# Side-chain swaps in a nanobody against PDE-3

The target is the probable 3',5'-cyclic phosphodiesterase PDE-3 of Caenorhabditis elegans.

Target sequence: RYDTRELDTDPDLAETAVWSFPIFQMSRKHPQTILSRLTYNIFQQAELFRIFKVSPIKFFNFFHALEKGYWEIPYHNRIHAADVLHGCYYLSAHPVRSTFLTPKTPDSVLTPPHPHHQHSSIMSQLSTLELMALFTAAAMHDYDHPGRTNAFLVQVEDKKAILYNDRSVLENHHAAESWKLLNKPENHFIENLDPAEMKRFRYLVLEYILATDLKQHFEIIMTFTERLTEIDVQVETDRLLIGKLLIKMADINSPTKPYGLHRQWTDRICEEFYEQGDDERRRGLPITPYMDRGDAQVAKLQDSFIAHVVSPLATAMNECGLLPILPGLDTSELIINMEHNHRKWKEQIELE

Starting nanobody, numbered sequentially rather than by an antibody scheme: QLQLQESGPGLVKPSETLSLTCTVSGGSIRSSELYWGWIRQPPGKGLEWIGNIYYSGQTYYNPSLENRVTISVDTSKNQFSLKLSSVTAADTAVYYCAREWIDTSGWPHFDVRGQGTLVTVSS

The two are predicted to dock like this:
């Protein structure tokens, strides 16, 4: 079903390290296979097949099954999973200006400092096991999402809310169900990890997926900010914290994208919200704010989301030099796009 | 196979409102992936994008026309519509409805297009 020679030479996948990667155009070309194709490309570029002896057959069995388990809902579908994976790759692959990352060609006791050191990428500072865990977690992170919020599932006493005691309901569900899928023998592409690597991989995957629960958003930002002067990439917990920033930024990336991508994600999440509001109405429940299709408040929702959720994370990462900065710019294109998109929403509010 | 059909009056008086309806057949107007748009071609000129609508009701308009344009959707009838107010002779054109996809810069591209209908603005 998958031809690795075709995938290795696909010109559409040759430019995955561009923030404006045309994810929607690509998904229209490959509507059932976008996640598997992109994951293969990224694993190949990070040399994960070679390093961990990954069976291509088991790899595609798993990621194809994972991709099929995403629902055909407007936002939390396989395209969103692929988009977050792409974001994790982009953010990790480019050199960044942060001073706490080690140079690409590090100094040694026996070797003098190289006078023309390039800036390091985050990818060069993480172990290959940590990279595989990050990219795998990104693909898994919303698996089997029903298009409803944690608060809704708690309110209606859904089986998942009862199982997880109202705590990180969806995120626990994504992690548990995707791990069960991975553990099927035909899907177990990590079979060649030794027992210590397996334990570490599972721990990292769980930590990355659970970090996507927005209830932890400000705690993670504050922990990073308070530790900033003491960050040491030789310490496993500091690398884990950096990885959490990557998947979080990728998960909420939409306002930091060019306007065409941002508007499409906005339209999709609003419709998914309206579907929940319709369900609330059918059940005789109060309609959640912003989820009433008869009272659209798109610009106010986006203004609030950018100001209180996206901007705090993006600016914290940018100010410490963790976001890529294109040649000729003083700041990350993520910040430039976010400020542009935020101004458009504020202007729309003023006209209402 | 998806088809789009424009309908509405072919003649509109100056200062009045141009009103067209597009009926979608062979598929659903409820698409998470695509947009429903209007374009026009004045005699002897190129295509001009008017605007589009997502099936939730969210609209996007050409800035040069946005003060006069209303696009709406009726998912129960599988239809979407165009109203262009305060028309002049400059609004004489062939009007097309279209299914569109949006590129990363935000520019619309036509996936499927109707046959078009001539609307003449004349007293």
């Amino acid at each position: 079903r998958y031809d690795t020679r075709e995938l290795d030479t696909d010109p559409d996948l040759a430019e995955t390290a561009v923030w404006s990667f045309p994810i929607f155009q690509m998904s229209r070309k490959h509507p059932q296979t976008i996640l598997s194709r992109l994951t293969y490309n990224i694993f190949q570029q990070a040399e994960l097949f070679r390093i961990f002896k990954v069976s291509p057959i088991k790899f595609f069995n798993f990621f194809h099954a994972l991709e099929k388990g995403y629902w055909e809902i407007p936002y939390h579908n396989r395209i969103h999973a692929a988009d977050v994976l792409h974001g994790c790759y982009y953010l990790s692959a480019h050199p960044v200006r942060s001073t706490f990352l080690t140079p690409k060609t590090p100094d040694s006791v026996l070797t003098p400092p190289h006078p023309h050191h390039q800036h390091s990428s985050i990818m060069s500072q993480l172990s290959t096991l940590e990279l595989m865990a990050l990219f795998t977690a990104a693909a898994m992170h919303d698996y089997d999402h029903p298009g409803r919020t944690n608060a809704f599932l708690v309110q209606v006493e859904d089986k998942k809310a009862i199982l997880y005691n109202d705590r990180s309901v969806l995120e626990n569900h994504h992690a548990a169900e995707s791990w069960k899928l991975l553990n099927k023998p035909e899907n177990h592409f990590i079979e060649n990890l030794d027992p210590a690597e397996m334990k570490r991989f599972r721990y990292l995957v769980l930590e990355y997926i659970l970090a996507t629960d927005l209830k932890q958003h400000f705690e993670i930002i504050m922990t990073f900010t308070e530790r900033l002067t003491e960050i040491d990439v030789q310490v496993e917990t500091d690398r884990l914290l950096i990885g959490k920033l990557l998947i979080k930024m990728a998960d909420i990336n939409s306002p930091t994208k060019p306007y065409g991508l941002h508007r499409q994600w906005t339209d999709r999440i609003c419709e998914e919200f309206y579907e929940q509001g319709d369900d609330e109405r059918r059940r005789g429940l109060p309609i959640t704010p912003y989820m009433d299709r008869g009272d659209a408040q798109v610009a106010k929702l986006q203004d609030s989301f950018i100001a209180h959720v996206v901007s705090p994370l993006a600016t914290a990462m940018n100010e410490c030099g963790l976001l890529p900065i294109l040649p000729g710019l003083d700041t990350s294109e993520l910040i430039i796009n976010m400020e542009h998109n935020h101004r458009k929403w504020k202007e729309q509010i003023e006209l209402e | 196979q998806l088809q789009l059909q424009e309908s509405g009056p072919g003649l509109v008086k100056p200062s009045e409102t141009l009103s067209l309806t597009c009926t979608v057949s062979g598929g659903s107007i409820r698409s998470s992936e695509l947009y429903w748009g209007w374009i026009r071609q004045p005699p002897g000129k190129g295509l001009e994008w008017i605007g589009n609508i997502y099936y939730s009701g969210q609209t996007y308009y050409n800035p040069s026309l946005e003060n006069r344009v209303t696009i709406s959707v009726d998912t129960s009838k599988n239809q979407f519509s165009l109203k262009l107010s305060s028309v002049t002779a400059a609004d004489t054109a062939v009007y097309y409805c279209a299914r569109e996809w949006i590129d990363t810069s935000g520019w619309p591209h036509f996936d499927v297009r109707g046959q078009g209908t001539l609307v003449t603005v004349s007293s």

All structures and outcomes here are computed predictions, and real binding may differ.

## Y60->I

With Y60->I in CDR2, the modelled interface deteriorates sharply. In the starting design, the tyrosine lies against the target's helical residues R263 and D267 and hydrogen bonds to D267. With isoleucine, the nanobody cannot be placed reliably, perhaps because a short, branched side chain supplies neither the reach nor the hydroxyl. The starting design remains the reference, the best design so far, on which each new candidate is built.

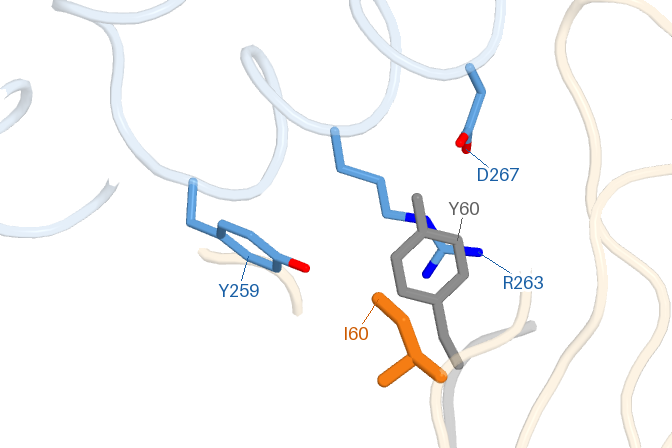
Y60->I beside target Y259, R263 and D267, with the old side chain in gray, the new one in orange and target residues in blue. In every panel, a dashed line is a polar contact in that particular model; the text goes by what most predictions agree on, which may be fewer bonds.

## L34->Q

The CDR1 swap L34->Q is expected to hurt badly and is dropped. Leucine only grazes target R28, yet the glutamine candidate has no dependable binding orientation. So faint a contact does not explain the loss. Leucine may instead support the shape of the loop in a way that a polar residue cannot.

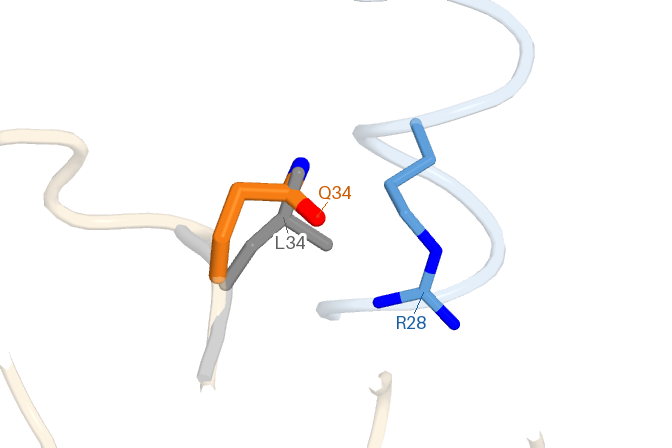
L34->Q shown with target R28.

## N52->Q

N52->Q in CDR2 improves the modelled interface and becomes the reference. Both amides hydrogen bond to target R263, but glutamine is longer by one methylene, which may let it meet the arginine more comfortably. Binder I102, in CDR3, now also rests against R263.

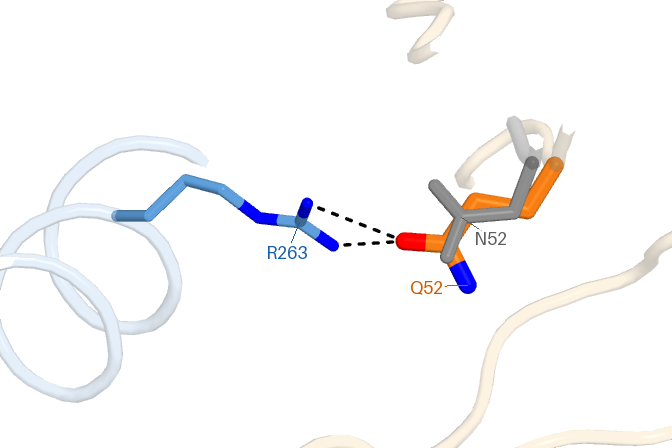
N52->Q shown with target R263.

## Y35->Q/Q52->N

Combining Y35->Q in CDR1 with Q52->N in CDR2 makes the modelled interface deteriorate severely, so neither is kept. In the reference, binder Y35 sits against target Q264 and D267 and hydrogen bonds to the latter, while binder Q52 bonds to target R263. The candidate has no trustworthy placement. Since N52 merely restores the starting residue, which supports a defined interface, the collapse points to the loss of Y35. Glutamine can donate a hydrogen bond but probably cannot stand in for the ring.

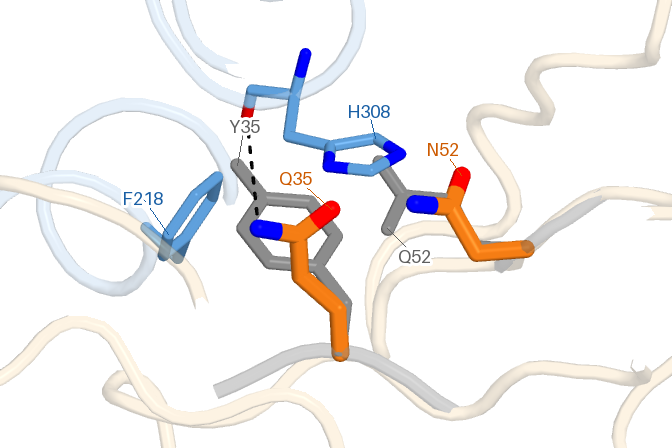
Y35->Q/Q52->N, with the old binder laid onto the new pose and target F218 and H308 drawn.

## E33->D/Q52->D

The pair E33->D/Q52->D leaves the modelled interface about as good as before, and the reference stands. In CDR1, E33 only brushes target R28, I79 and R268, whereas D33 settles against R28. In CDR2, D52 replaces the hydrogen bond to target R263 with a salt bridge.

Binder Y35 and Q58 gain contact with target R263 and D267, respectively, but binder R30 loses its salt bridge to target E275. Gains and losses may cancel, although the two swaps cannot be judged separately.

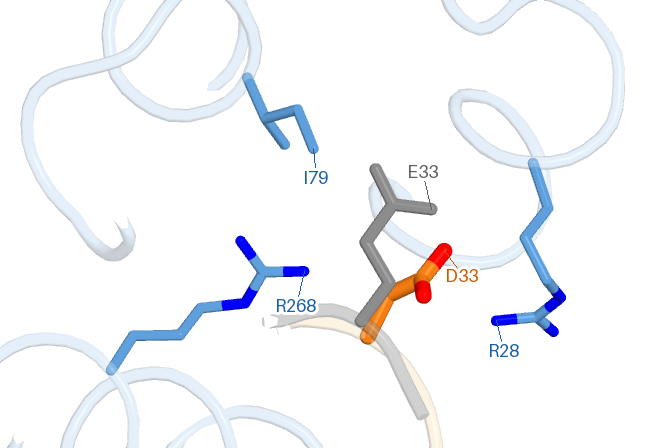
E33->D among target R28, I79 and R268.

## E33->Y/Y55->N

Together, E33->Y in CDR1 and Y55->N in CDR2 are expected to hurt greatly, and both are discarded. Y33 does much more than the loosely engaged glutamate: it hydrogen bonds to target E72 and N77, leans on I79 and R268, and forms a backbone hydrogen bond to R268. However, binder Y55 lies against target E271, and N55 only skims E271 and R293.

Elsewhere, binder S32 loses its backbone bond to target R268, which binder Y54 now contacts. Binder R30 gains a salt bridge to target E271 but approaches the like charge of target R293. Either swap could be responsible, and new contacts evidently do not guarantee a better prediction.

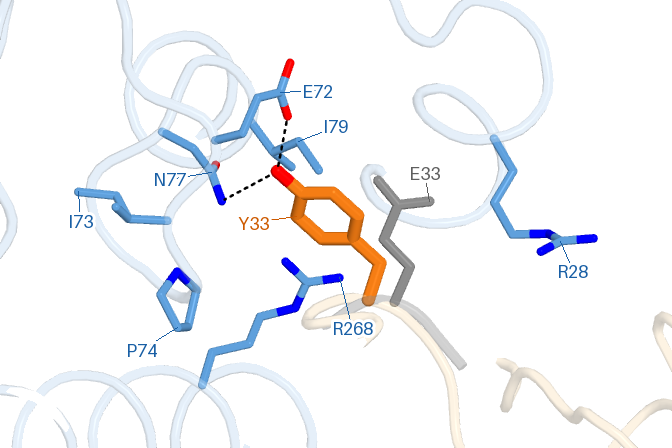
E33->Y surrounded by target R28, E72, I73, P74, N77, I79 and R268.

## Q52->E/S105->W

The modelled interface improves with Q52->E/S105->W, and both swaps pass into the reference. E52 keeps the length of glutamine and adds a negative charge, turning the hydrogen bond with target R263 into a salt bridge. In CDR3, S105 scarcely reaches target Y259 and G260, while W105 rests on the target loop residue P258, a common pairing of aromatic ring and proline.

Binder T104 trades contact with target P22 for P258 and adds a bond between its backbone and that of target L261. Binder E33 also closes on target R28. Both swaps are chemically plausible contributors, so the credit belongs to the pair.

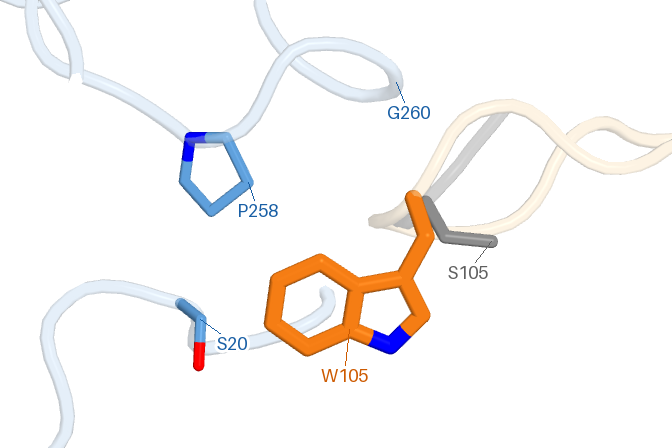
S105->W near target S20, P258 and G260.

## S32->Y

S32->Y in CDR1 is expected neither to help nor to hurt, and is not adopted. Serine touches target P74 and hydrogen bonds through its backbone to target R268. Tyrosine gives up that bond, spreads across the target loop at E72, I73 and P74, and bonds to the E72 backbone.

Binder E33 shifts from target R28 to I79, and binder L34 meets R28. Possibly offsetting the broader loop contact, binder R99 comes near the like-charged R28 and binder S56 leaves target Y274.

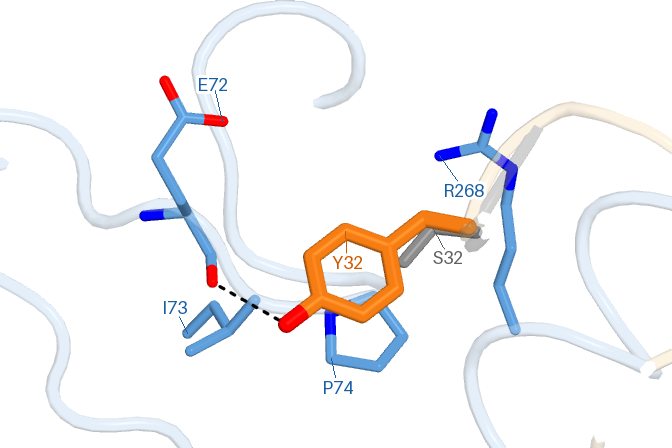
S32->Y with target E72, I73, P74 and R268.

## W105->L

After W105->L in CDR3, the modelled interface holds steady, and the reference keeps its tryptophan. Leucine loses the contact with target P258 and only grazes G260. Binder T104 returns from target P258 to P22 and loses its backbone bond to L261, while binder E33 eases off target R28. These contacts therefore seem dispensable, at least with a hydrophobic residue at binder position 105.

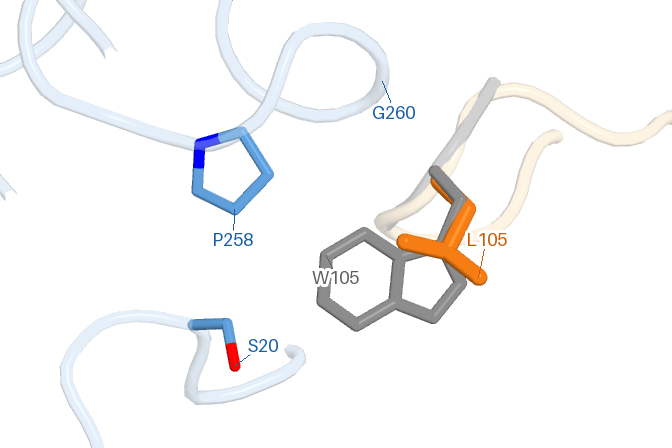
W105->L near target S20, P258 and G260.

## S32->G

Removing a CDR1 side chain through S32->G makes no appreciable difference to the prediction, so serine stays. Glycine retains the backbone bond to target R268 but no longer lies against P74. Binder T104 and W105 both pick up target S20, and binder E33 loosens from target R28. The serine side chain appears to contribute little.

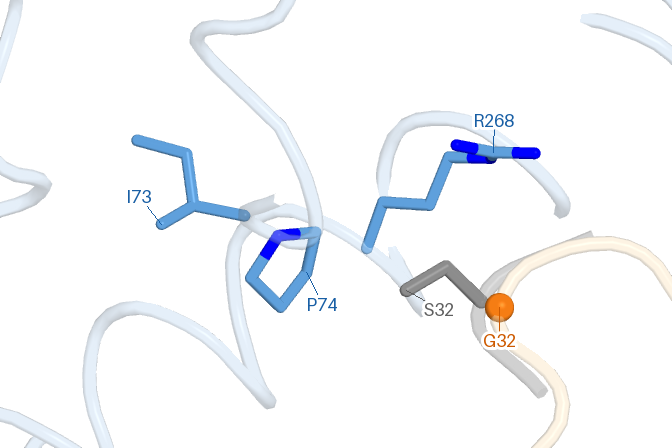
S32->G with target I73, P74 and R268.

## S32->F

At the same position, S32->F is expected to help and is carried forward. Phenylalanine gives up serine's backbone bond to target R268 and extends the contact from P74 alone to E72, I73 and P74.

Tyrosine covers the same loop without benefit, so a ring alone is not sufficient. Phenylalanine has no hydroxyl to accommodate and leaves the other contacts undisturbed, which may be why its added packing pays off.

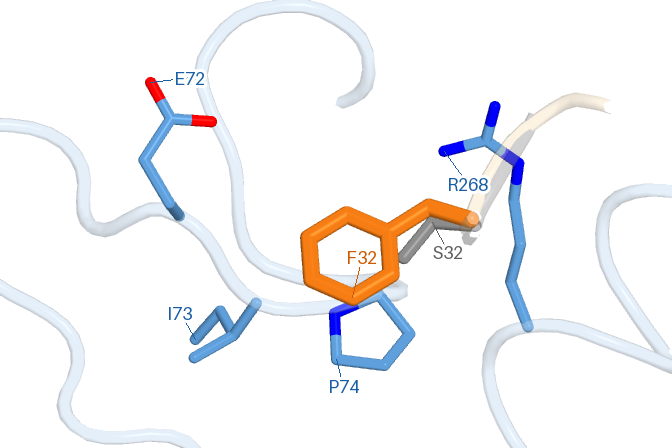
S32->F with target E72, I73, P74 and R268.

## Y54->Q

The modelled interface deteriorates markedly under Y54->Q in CDR2, and the swap is rejected. Tyrosine presses against target D267, which glutamine hardly reaches. Binder Y35 also loses contact with target Q264, and binder W105 with target P258. A new salt bridge from binder E33 to target R268 does not compensate. The spread of these changes suggests that the ring helps seat the nanobody on the target helix.

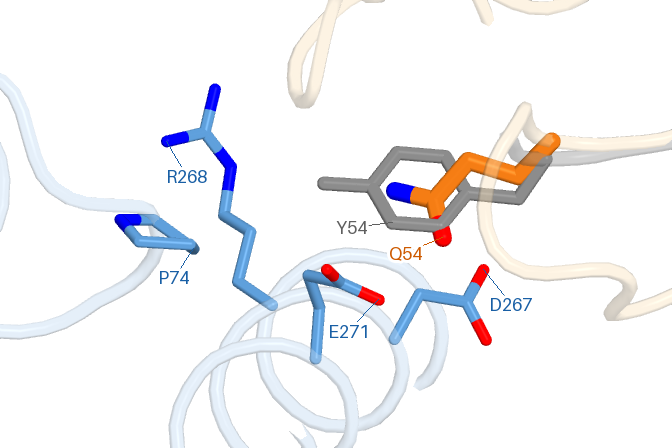
Y54->Q amid target P74, D267, R268 and E271.

## W105->K

W105->K in CDR3 is expected to hurt, leaving the reference as it is. Lysine abandons target P258 and only brushes Y259 and G260. Binder T104 again moves from target P258 to P22 and loses its backbone bond to L261, while binder E33 and Y35 gain contact with target F24 and R263, respectively.

Leucine causes the same CDR3 losses without penalty, so these do not explain the result. The charge or lower hydrophobicity of lysine is a likelier cause.

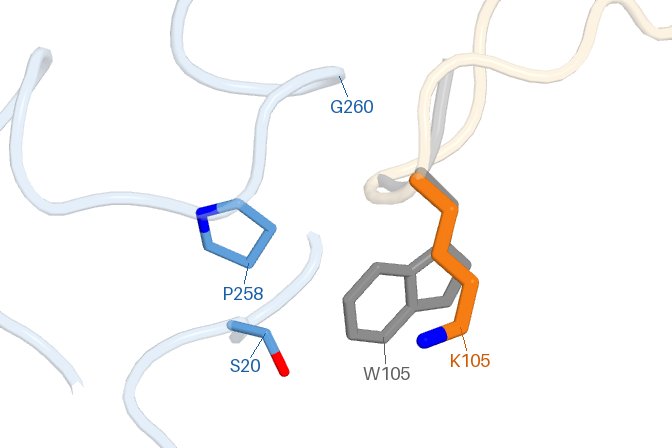
W105->K near target S20, P258 and G260.

## D103->L

With D103->L in CDR3, the modelled interface deteriorates drastically, and aspartate is retained. It makes only glancing contact with target Q25, G260, L261 and Q264, yet the leucine candidate cannot be positioned with any certainty. The direct contacts do not account for this. Aspartate may hold the loop in a shape that lets its neighbours I102 and T104 form their backbone bonds to the target.

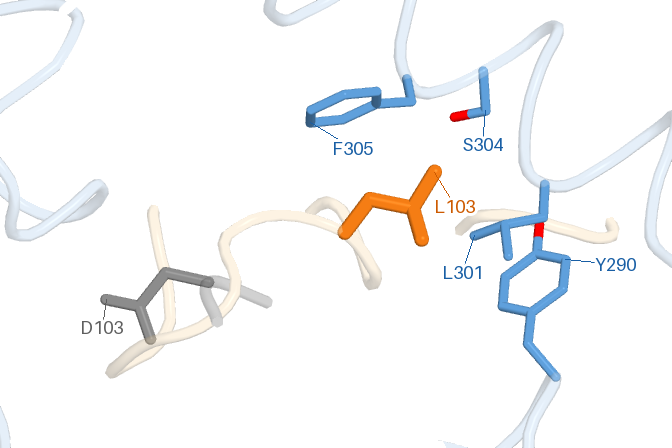
D103->L, with the old binder laid onto the new pose and target Y290, L301, S304 and F305 drawn.

## S32->F/N52->E/S105->W

The best design overall differs from the start by S32->F/N52->E/S105->W. Its modelled interface is greatly improved and is predicted with confidence.

Final sequence: QLQLQESGPGLVKPSETLSLTCTVSGGSIRSFELYWGWIRQPPGKGLEWIGEIYYSGQTYYNPSLENRVTISVDTSKNQFSLKLSSVTAADTAVYYCAREWIDTWGWPHFDVRGQGTLVTVSS

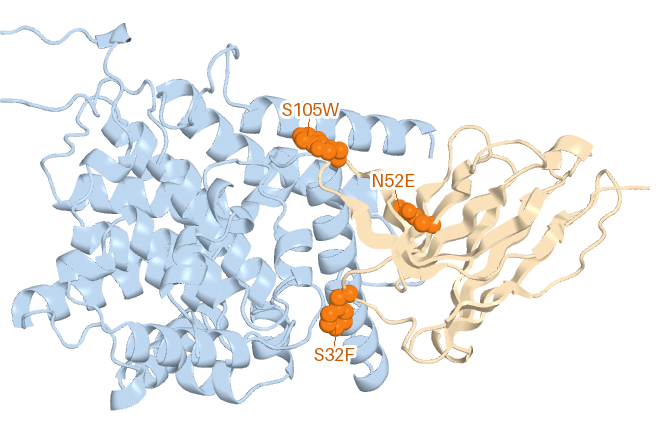
The whole final complex, with the target in pale blue, the binder in pale orange and the side chains that differ from the start as orange spheres.

The predictions favor a binder centred on the target helix that bears R263, Q264, D267 and E271. Tyrosines at binder positions 35, 54 and 60 gather around target D267, with Y35 and Y60 hydrogen bonding to it. Binder Y55, on target E271, also seems worth keeping, although it is replaced only as part of a pair. Binder position 52 calls for a partner to target R263: glutamine is preferred to asparagine, and the best design uses glutamate.

Around this core, the predictions favor phenylalanine at binder position 32, against the target loop from E72 to P74, and a hydrophobic residue such as tryptophan or leucine at binder position 105. In the final model, binder E33 forms a salt bridge with target R28, binder W101 lies against target Q25 and R28, and binder I102 and T104 anchor CDR3 through backbone hydrogen bonds.

The predictions argue against trading the central tyrosines for smaller side chains, placing lysine at binder position 105, or reversing the polarity of binder L34 or D103, which appear to matter far more than their light contacts suggest.